Designing a minibinder against a Syntrophoarchaeum endonuclease

The binder covers a largely hydrophobic surface of this endonuclease, formed by the exposed edge of a beta sheet and the helices on either side. Structures and changes in binding all come from computer prediction, and none was tested experimentally.

Target sequence: MIKYEGRVGIKGSYIILLENSHDKELEVGKLGEIYFRRGFYAYVGSAMSGIEARIARHLRVEKKTFWHIDYILPEMKVLGLIFAELDAKYECVLAEELSSSFDIIDSFGSSDCKCRSHLFFCPDYERLHKGAFRAFLLIP

Starting binder, 68 residues: MKIKYRMRITKKKGRRIFLISLTFLKSDEKTKEEKEKIYKLFLKFIRKAIREFRSSDGDEEEVEEVEV

Predicted starting complex, target first:
């Protein structure tokens, strides 16, 4: 009998780092058509049911579109993931910290919270990556 | 094609932060099939990081090059 490994998932918050190789306009659900500059993006989320399972869901090539990120992932390159085990949702804390340093994609991924956005842009990957890591350090 | 997977875990303020990154060596565009292989490997690396480093008390780093 094979025991299921990872039965107890690591839960918490994460930041997905993406590269957009070309300026493009993409339809993003009810937000309509959004212009995405060439450069780098950080998407903030939480997975209290398990980060690995949530990331696997995001990365599935064949899936139904449900979240705003589902509309952009096929069009961008995943460069990395930063995550931490947390006992509560901290994506709005992370988003607030990132919004102080980086351009936002207004209303992206934030329909069920008070944040202005959960998607951030920077033309410089190293700045964005360092900022994303620093945001985790600032969680109270 | 070759992909470098870097995995880091660091502990700050009693909190473990996992950093997993991809570096694409000499690659621009990827076919749908290549993306699927890359993502499957990425997920395996995430699972490995969780399994092996979740209870680490200090900083750890692992780098792996994989042919896709």
């Amino acid at each position: 009998m094979i025991k299921y490994e990872g039965r107890v998932g690591i839960k918490g918050s994460y930041i997905i780092l993406l590269e957009n190789s070309h300026d493009k306009e993409l339809e993003v659900g009810k937000l309509g058509e959004i212009y995405f500059r060439r450069g780098f993006y950080a998407y903030v989320g939480s997975a209290m049911s398990g980060i690995e399972a949530r990331i696997a869901r995001h990365l599935r090539v064949e899936k139904k579109t449900f979240w705003h990120i589902d509309y952009i992932l096929p069009e961008m390159k995943v460069l990395g993931l930063i995550f931490a085990e947390l006992d509560a949702k901290y994506e709005c804390v992370l988003a607030e910290e990132l919004s102080s340093s980086f351009d936002i994609i207004d209303s992206f991924g934030s329909s069920d919270c008070k944040c202005r956005s959960h998607l951030f842009f920077c033309p410089d990957y190293e700045r964005l990556h360092k900022g994303a890591f620093r945001a985790f350090l600032l969680i109270p | 094609m070759k992909i470098k997977y870097r995995m880091r875990i660091t502990k700050k303020k009693g909190r473990r932060i996992f950093l997993i990154s991809l570096t694409f060596l000499k690659s621009d565009e990827k076919t749908k099939e290549e993306k699927e292989k890359i993502y499957k490997l990425f997920l395996k690396f995430i699972r490995k990081a969780i399994r092996e480093f979740r209870s680490s008390d200090g900083d750890e780093e692992e780098v792996e090059e994989v042919e896709v």

The binder's second strand pairs with the target's edge strand at Leu79, Leu81 and Phe83, while its helix lies across the target's Glu52, Ile55 and Leu59. Every change is in the binder, and each variant is compared with the reference, the best design up to that point.

What comes of glutamate in place of Leu19 and isoleucine in place of Leu43? The pair is expected to help binding and becomes the reference. Strand residue 19 keeps its contacts with the target's Ile82 and Phe133, and its new carboxylate hydrogen-bonds to His129. Helix residue 43 stays against the target's Ile55 and Ala56 but trades Leu59 for Glu52. Either change could be responsible.

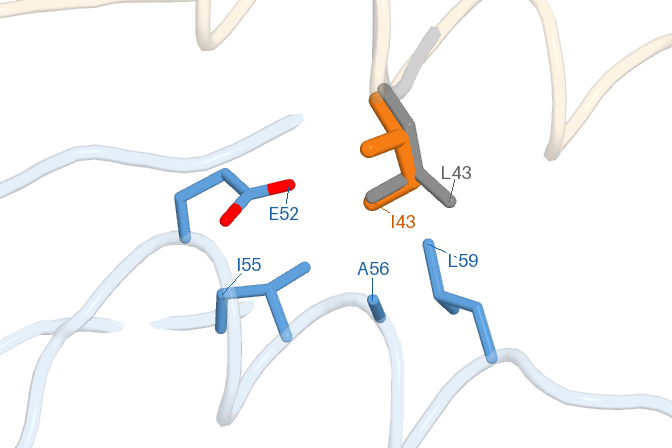
Isoleucine in place of Leu43 near target Glu52, Ile55, Ala56 and Leu59, with the old side chain gray, the new one orange and the target blue. These views use one predicted model apiece and draw its polar contacts as dashes; the discussion ignores those that don't recur across predictions.

How does the binder fare with aspartate in place of Arg16 and tyrosine in place of Phe24? This variant is also expected to help, and both changes are kept. Tyr24, on the pairing strand, preserves the ring's contacts with the target's Lys77 and Leu79 and adds a hydrogen bond to the backbone of Val78. That seems the likelier cause, since residue 16 only grazes the target in either form.

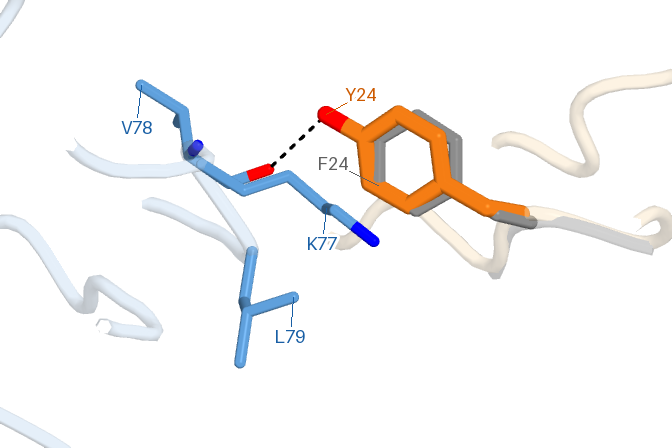
Tyrosine in place of Phe24, beside target Lys77, Val78 and Leu79.

What about arginine in place of both Leu41 and Ile50, with aspartate in place of Glu65? These are expected to hurt badly and are dropped. In the helix, Ile50 rests against the target's Ile10 and Phe83; arginine loses Phe83 while forming a salt bridge with Glu85. A charge probably suits this hydrophobic patch poorly. Residues 41 and 65 make no lasting target contact, though they could affect the binder's fold.

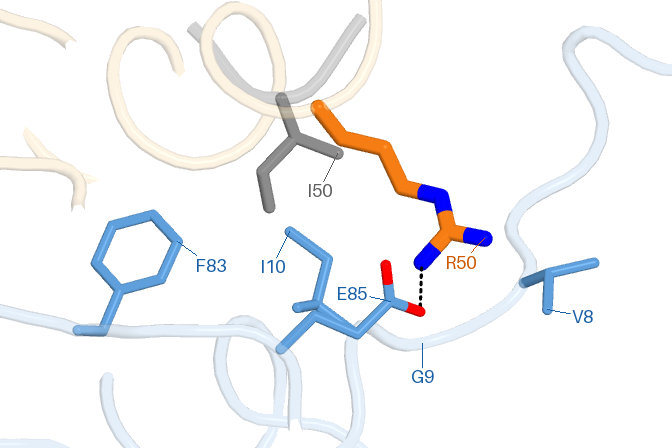
Arginine in place of Ile50, near target Ile10, Phe83 and Glu85.

Does it matter if the binder has arginine in place of Lys35 and threonine in place of Val63? Little difference is expected, and the reference stands. Both basic side chains at helix position 35 hydrogen-bond to the backbone of the target's Pro74, and residue 63 has no stable contact with the target.

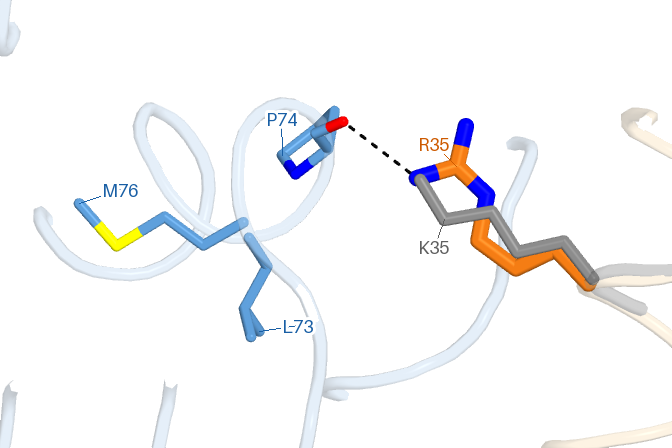
Arginine in place of Lys35, near target Leu73, Pro74 and Met76.

What follows from leucine in place of Ile17 and threonine in place of Ile20? The combination is expected to hurt and is set aside. Leu17 reaches the same target residues as isoleucine: Phe133, Phe136 and Leu137. Thr20 keeps the strand pairing with the target's Leu81 and adds a hydrogen bond there, but loses Phe83. A polar group may be unwelcome here, or leucine may suit the strand less well than beta-branched isoleucine.

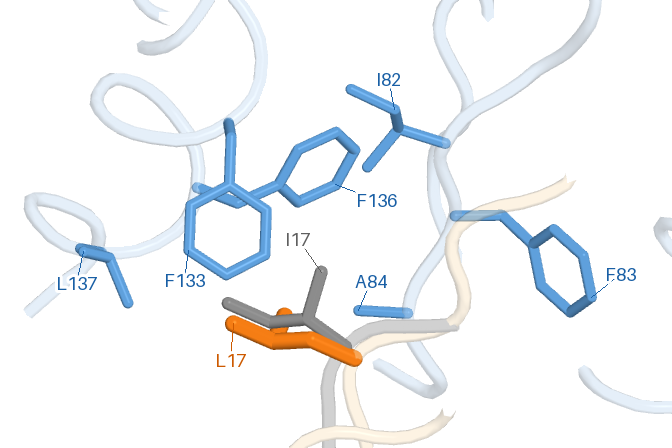
Leucine in place of Ile17, near target Phe133, Phe136 and Leu137.

How do tyrosine in place of Ser21 and arginine in place of Ile50 perform together? They are expected to hurt a great deal, so the reference stays. Where serine hardly reaches the target, tyrosine meets its Leu17 and His129, although the binder's Glu19 loses its hydrogen bond. Arg50 again gives up the target's Phe83 and now lies near the like charge of Arg7. Its presence in both large setbacks makes it the main suspect.

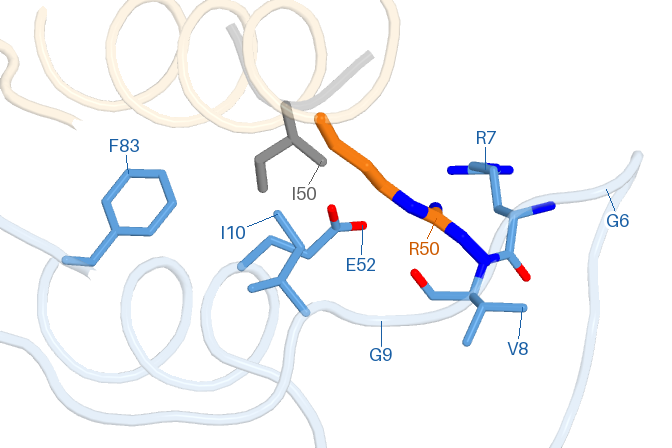
Arginine in place of Ile50, near target Arg7, Val8, Ile10 and Phe83.

What happens with arginine in place of Asp16 and glycine in place of Phe18? Binding is expected to suffer, and neither is kept. Residue 16 remains peripheral. Gly18 still pairs with the backbone of the target's Phe83, but has no ring to cover that side chain or Ile10. The binder's Ile20 and Ile46 also lose Phe83, suggesting that Phe18 organizes a hydrophobic cluster.

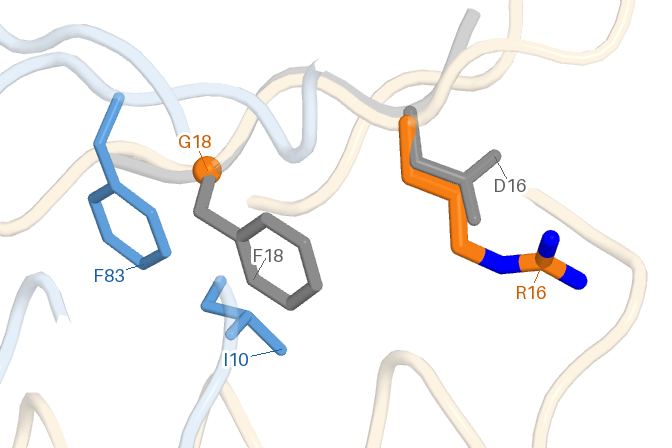
Glycine in place of Phe18 and arginine in place of Asp16, with target Ile10 and Phe83.

What is the effect of valine in place of Ile17 and isoleucine in place of Phe18? This too is expected to hurt, leaving the reference unchanged. Val17 no longer reaches the target's Leu137, and Ile18 holds Phe83 but loses Ile10. Both suit a strand, so their smaller size is a plausible cause.

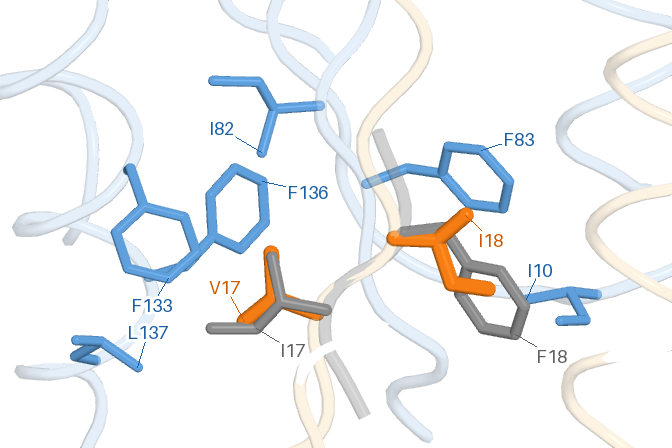
Valine in place of Ile17 and isoleucine in place of Phe18, near target Ile10, Phe83, Phe133 and Leu137.

What results from tyrosine in place of Ser21, proline in place of Lys30 and glutamate in place of Asp57? The trio is expected to help and becomes the reference. Tyr21 lies against the target's His129 and hydrogen-bonds to it. Loop residue 30 no longer holds a positive charge near the target's Lys77; proline touches that lysine, and the binder's Glu29 forms a salt bridge with it. Residue 57 makes no lasting contact. The credit cannot be divided, but tyrosine's showing here further implicates Arg50 in the earlier pairing.

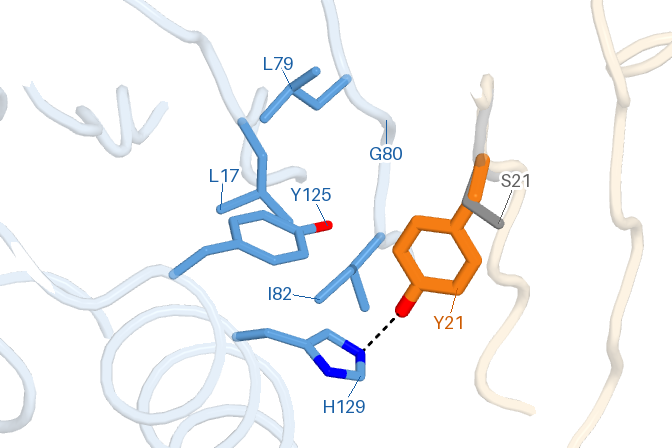
Tyrosine in place of Ser21, near target Leu17, Tyr125 and His129.

How does leucine in place of both Tyr24 and Arg47 turn out? It is expected to hurt and is not adopted. Leu24 loses hold of the target's Lys77, Val78 and Leu79, and the binder's neighboring Leu22 also sheds contacts. In the helix, Leu47 still touches the target's Glu52 but cannot form arginine's salt bridge. Either loss could matter.

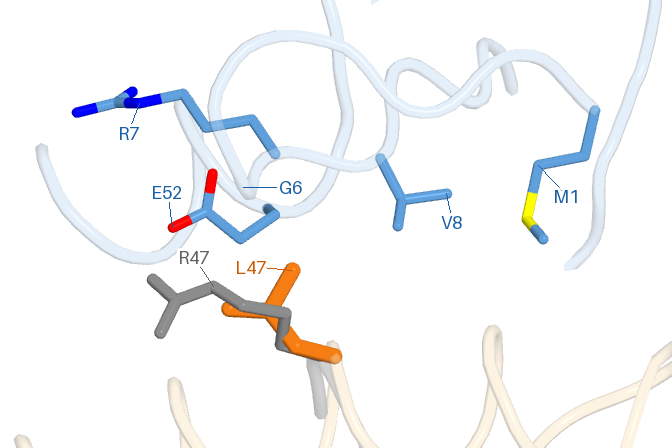
Leucine in place of Arg47, near target Arg7 and Glu52.

What do leucine in place of Ile20 and tryptophan in place of Phe42 do? They are expected to hurt, so the reference holds. Leu20 adds side-chain contact with the target's Leu81, and Trp42, in the helix, adds Leu79 to phenylalanine's Leu59, Val78 and Gly80. However, the binder's Leu22 loses its packing against Val78 and Leu79, so the larger ring may crowd the strand edge.

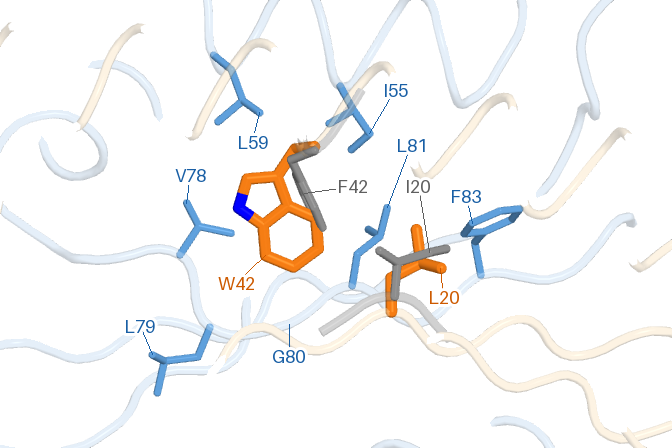
Tryptophan in place of Phe42 and leucine in place of Ile20, near target Leu59, Val78, Leu79 and Leu81.

What about tyrosine in place of Phe18 and asparagine in place of Tyr24? This variant is expected to hurt and is discarded. Tyr18 retains phenylalanine's contacts with the target's Ile10 and Phe83. Asn24, like leucine, makes no lasting contact, and the binder's Glu29 loses its salt bridge. The missing ring at 24 is the more probable cause.

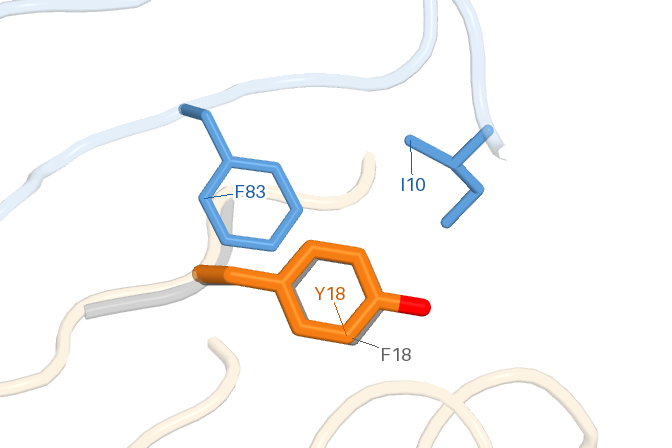
Tyrosine in place of Phe18, beside target Ile10 and Phe83.

How does the design respond to lysine in place of Glu19 and phenylalanine in place of Glu29? The changes are expected to hurt, and both glutamates stay. Lys19 touches the target's Ile82 and Phe133 just as glutamate does, so its contacts explain little. Phe29 spreads over the target's Glu75, Met76 and Lys77 but forfeits the salt bridge, which may be worth more.

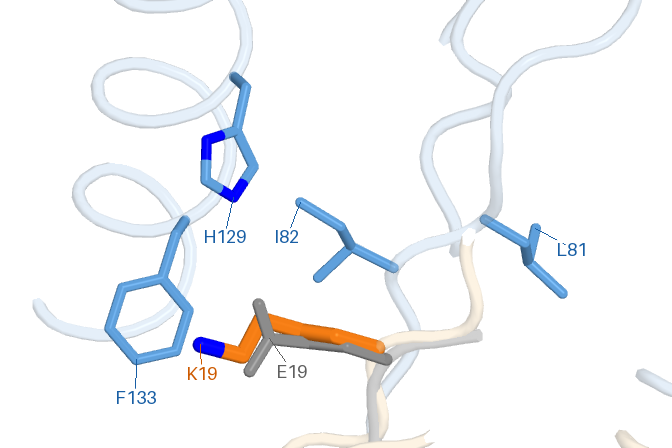
Lysine in place of Glu19, near target Ile82, His129 and Phe133.

What comes of leucine in place of Glu36 and glycine in place of Arg47? They are expected to leave binding about the same, and the reference remains. Helix residue 36 touches the target's Val61 either way, while Gly47 all but loses Glu52. That salt bridge thus seems dispensable, pointing to position 24 as the trouble in the variant with leucine at 24 and 47.

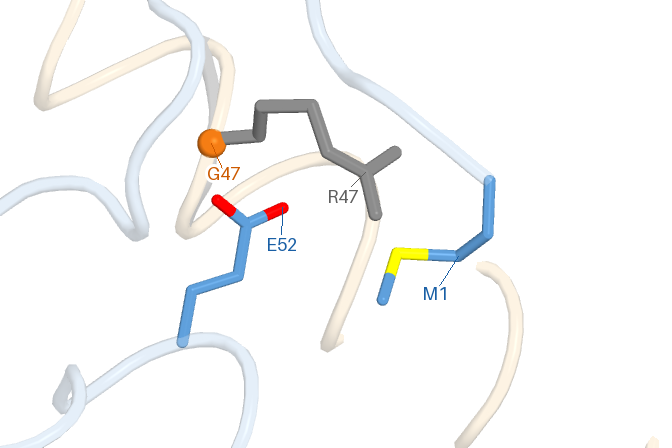
Glycine in place of Arg47, near target Met1 and Glu52.

And valine in place of Ile20 with tryptophan in place of Tyr21? No real change is expected, so neither is adopted. Val20 keeps its backbone pairing but loses the target's Phe83. Trp21 gives up the hydrogen bond to the target's His129 while extending over Leu17, Leu79, Gly80 and Ile82, which may compensate.

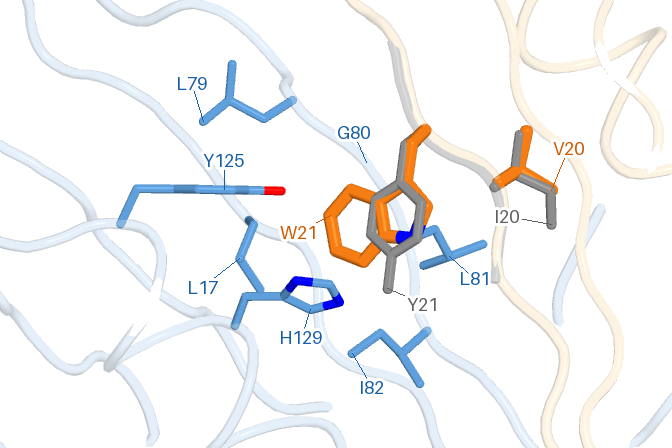
Tryptophan in place of Tyr21 and valine in place of Ile20, near target Leu17, Ile82, Phe83 and His129.

What happens with methionine in place of Glu19, arginine in place of Ile50 and lysine in place of Arg54? Together they are expected to hurt and are left out. Met19 keeps the target's Ile82 and Phe133. Arg50 finds a salt bridge, now with the target's Glu52, but again loses Phe83. At the helix end, Lys54 lacks arginine's salt bridge to the target's Glu85, which may add to the cost.

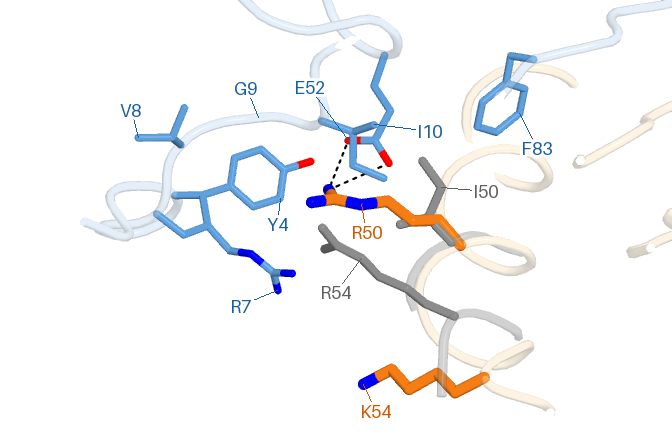
Arginine in place of Ile50 and lysine in place of Arg54, with target Ile10, Glu52 and Phe83.

How do valine in place of Ile20 and leucine in place of Tyr39 compare? Their expected effect is roughly neutral, and the reference stands. Val20 again loses the target's Phe83. In the helix, Leu39 keeps the target's Leu59 and Val78 without tyrosine's hydrogen bond to the Val78 backbone, suggesting that hydrophobic contact suffices here.

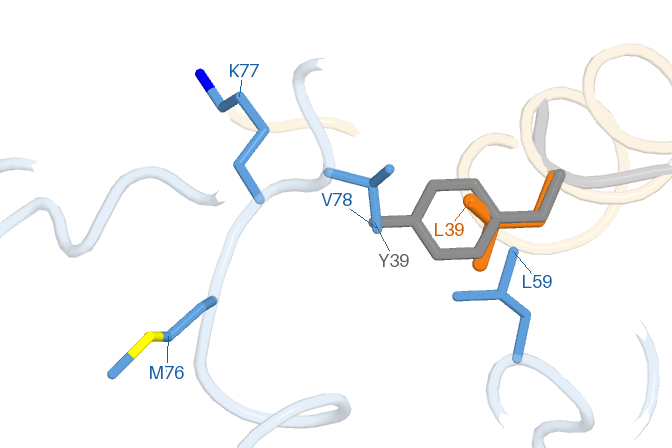
Leucine in place of Tyr39, near target Leu59 and Val78.

The best design overall is the variant that introduced Tyr21, Pro30 and Glu57, and it also carries Asp16, Glu19, Tyr24 and Ile43. It is predicted to bind far better than the starting binder, with a confidently modelled interface.

Final binder: MKIKYRMRITKKKGRDIFEIYLTYLKSDEPTKEEKEKIYKLFIKFIRKAIREFRSSEGDEEEVEEVEV

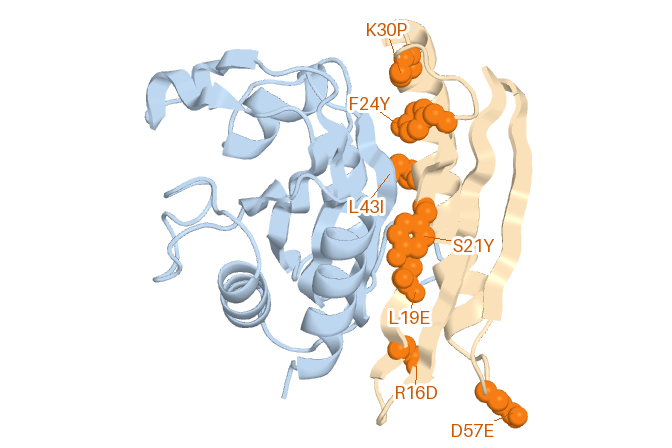
The final complex, with the target pale blue, the binder pale orange and the side chains that differ from the start as orange spheres.

The predictions favor a binder strand paired with the target's edge from Leu79 to Phe83, supported by hydrophobic side chains: Phe18 and Ile50 around the target's Ile10 and Phe83, Ile17 against Phe133, Phe136 and Leu137, and Phe42 over Leu59 and Val78. They also favor tyrosine at binder position 24, a large aromatic at 21 facing the target's His129, glutamate at 19, and an acidic residue at 29 with no positive charge at 30 near the target's Lys77. Binder positions 35, 36, 39 and 47 appear tolerant, and 20 accepts isoleucine or valine. Since changes came in groups, these preferences are inferences. The things to avoid are arginine at 50 above all, then loss of the ring at 18 or 24, and possibly extra bulk at 42.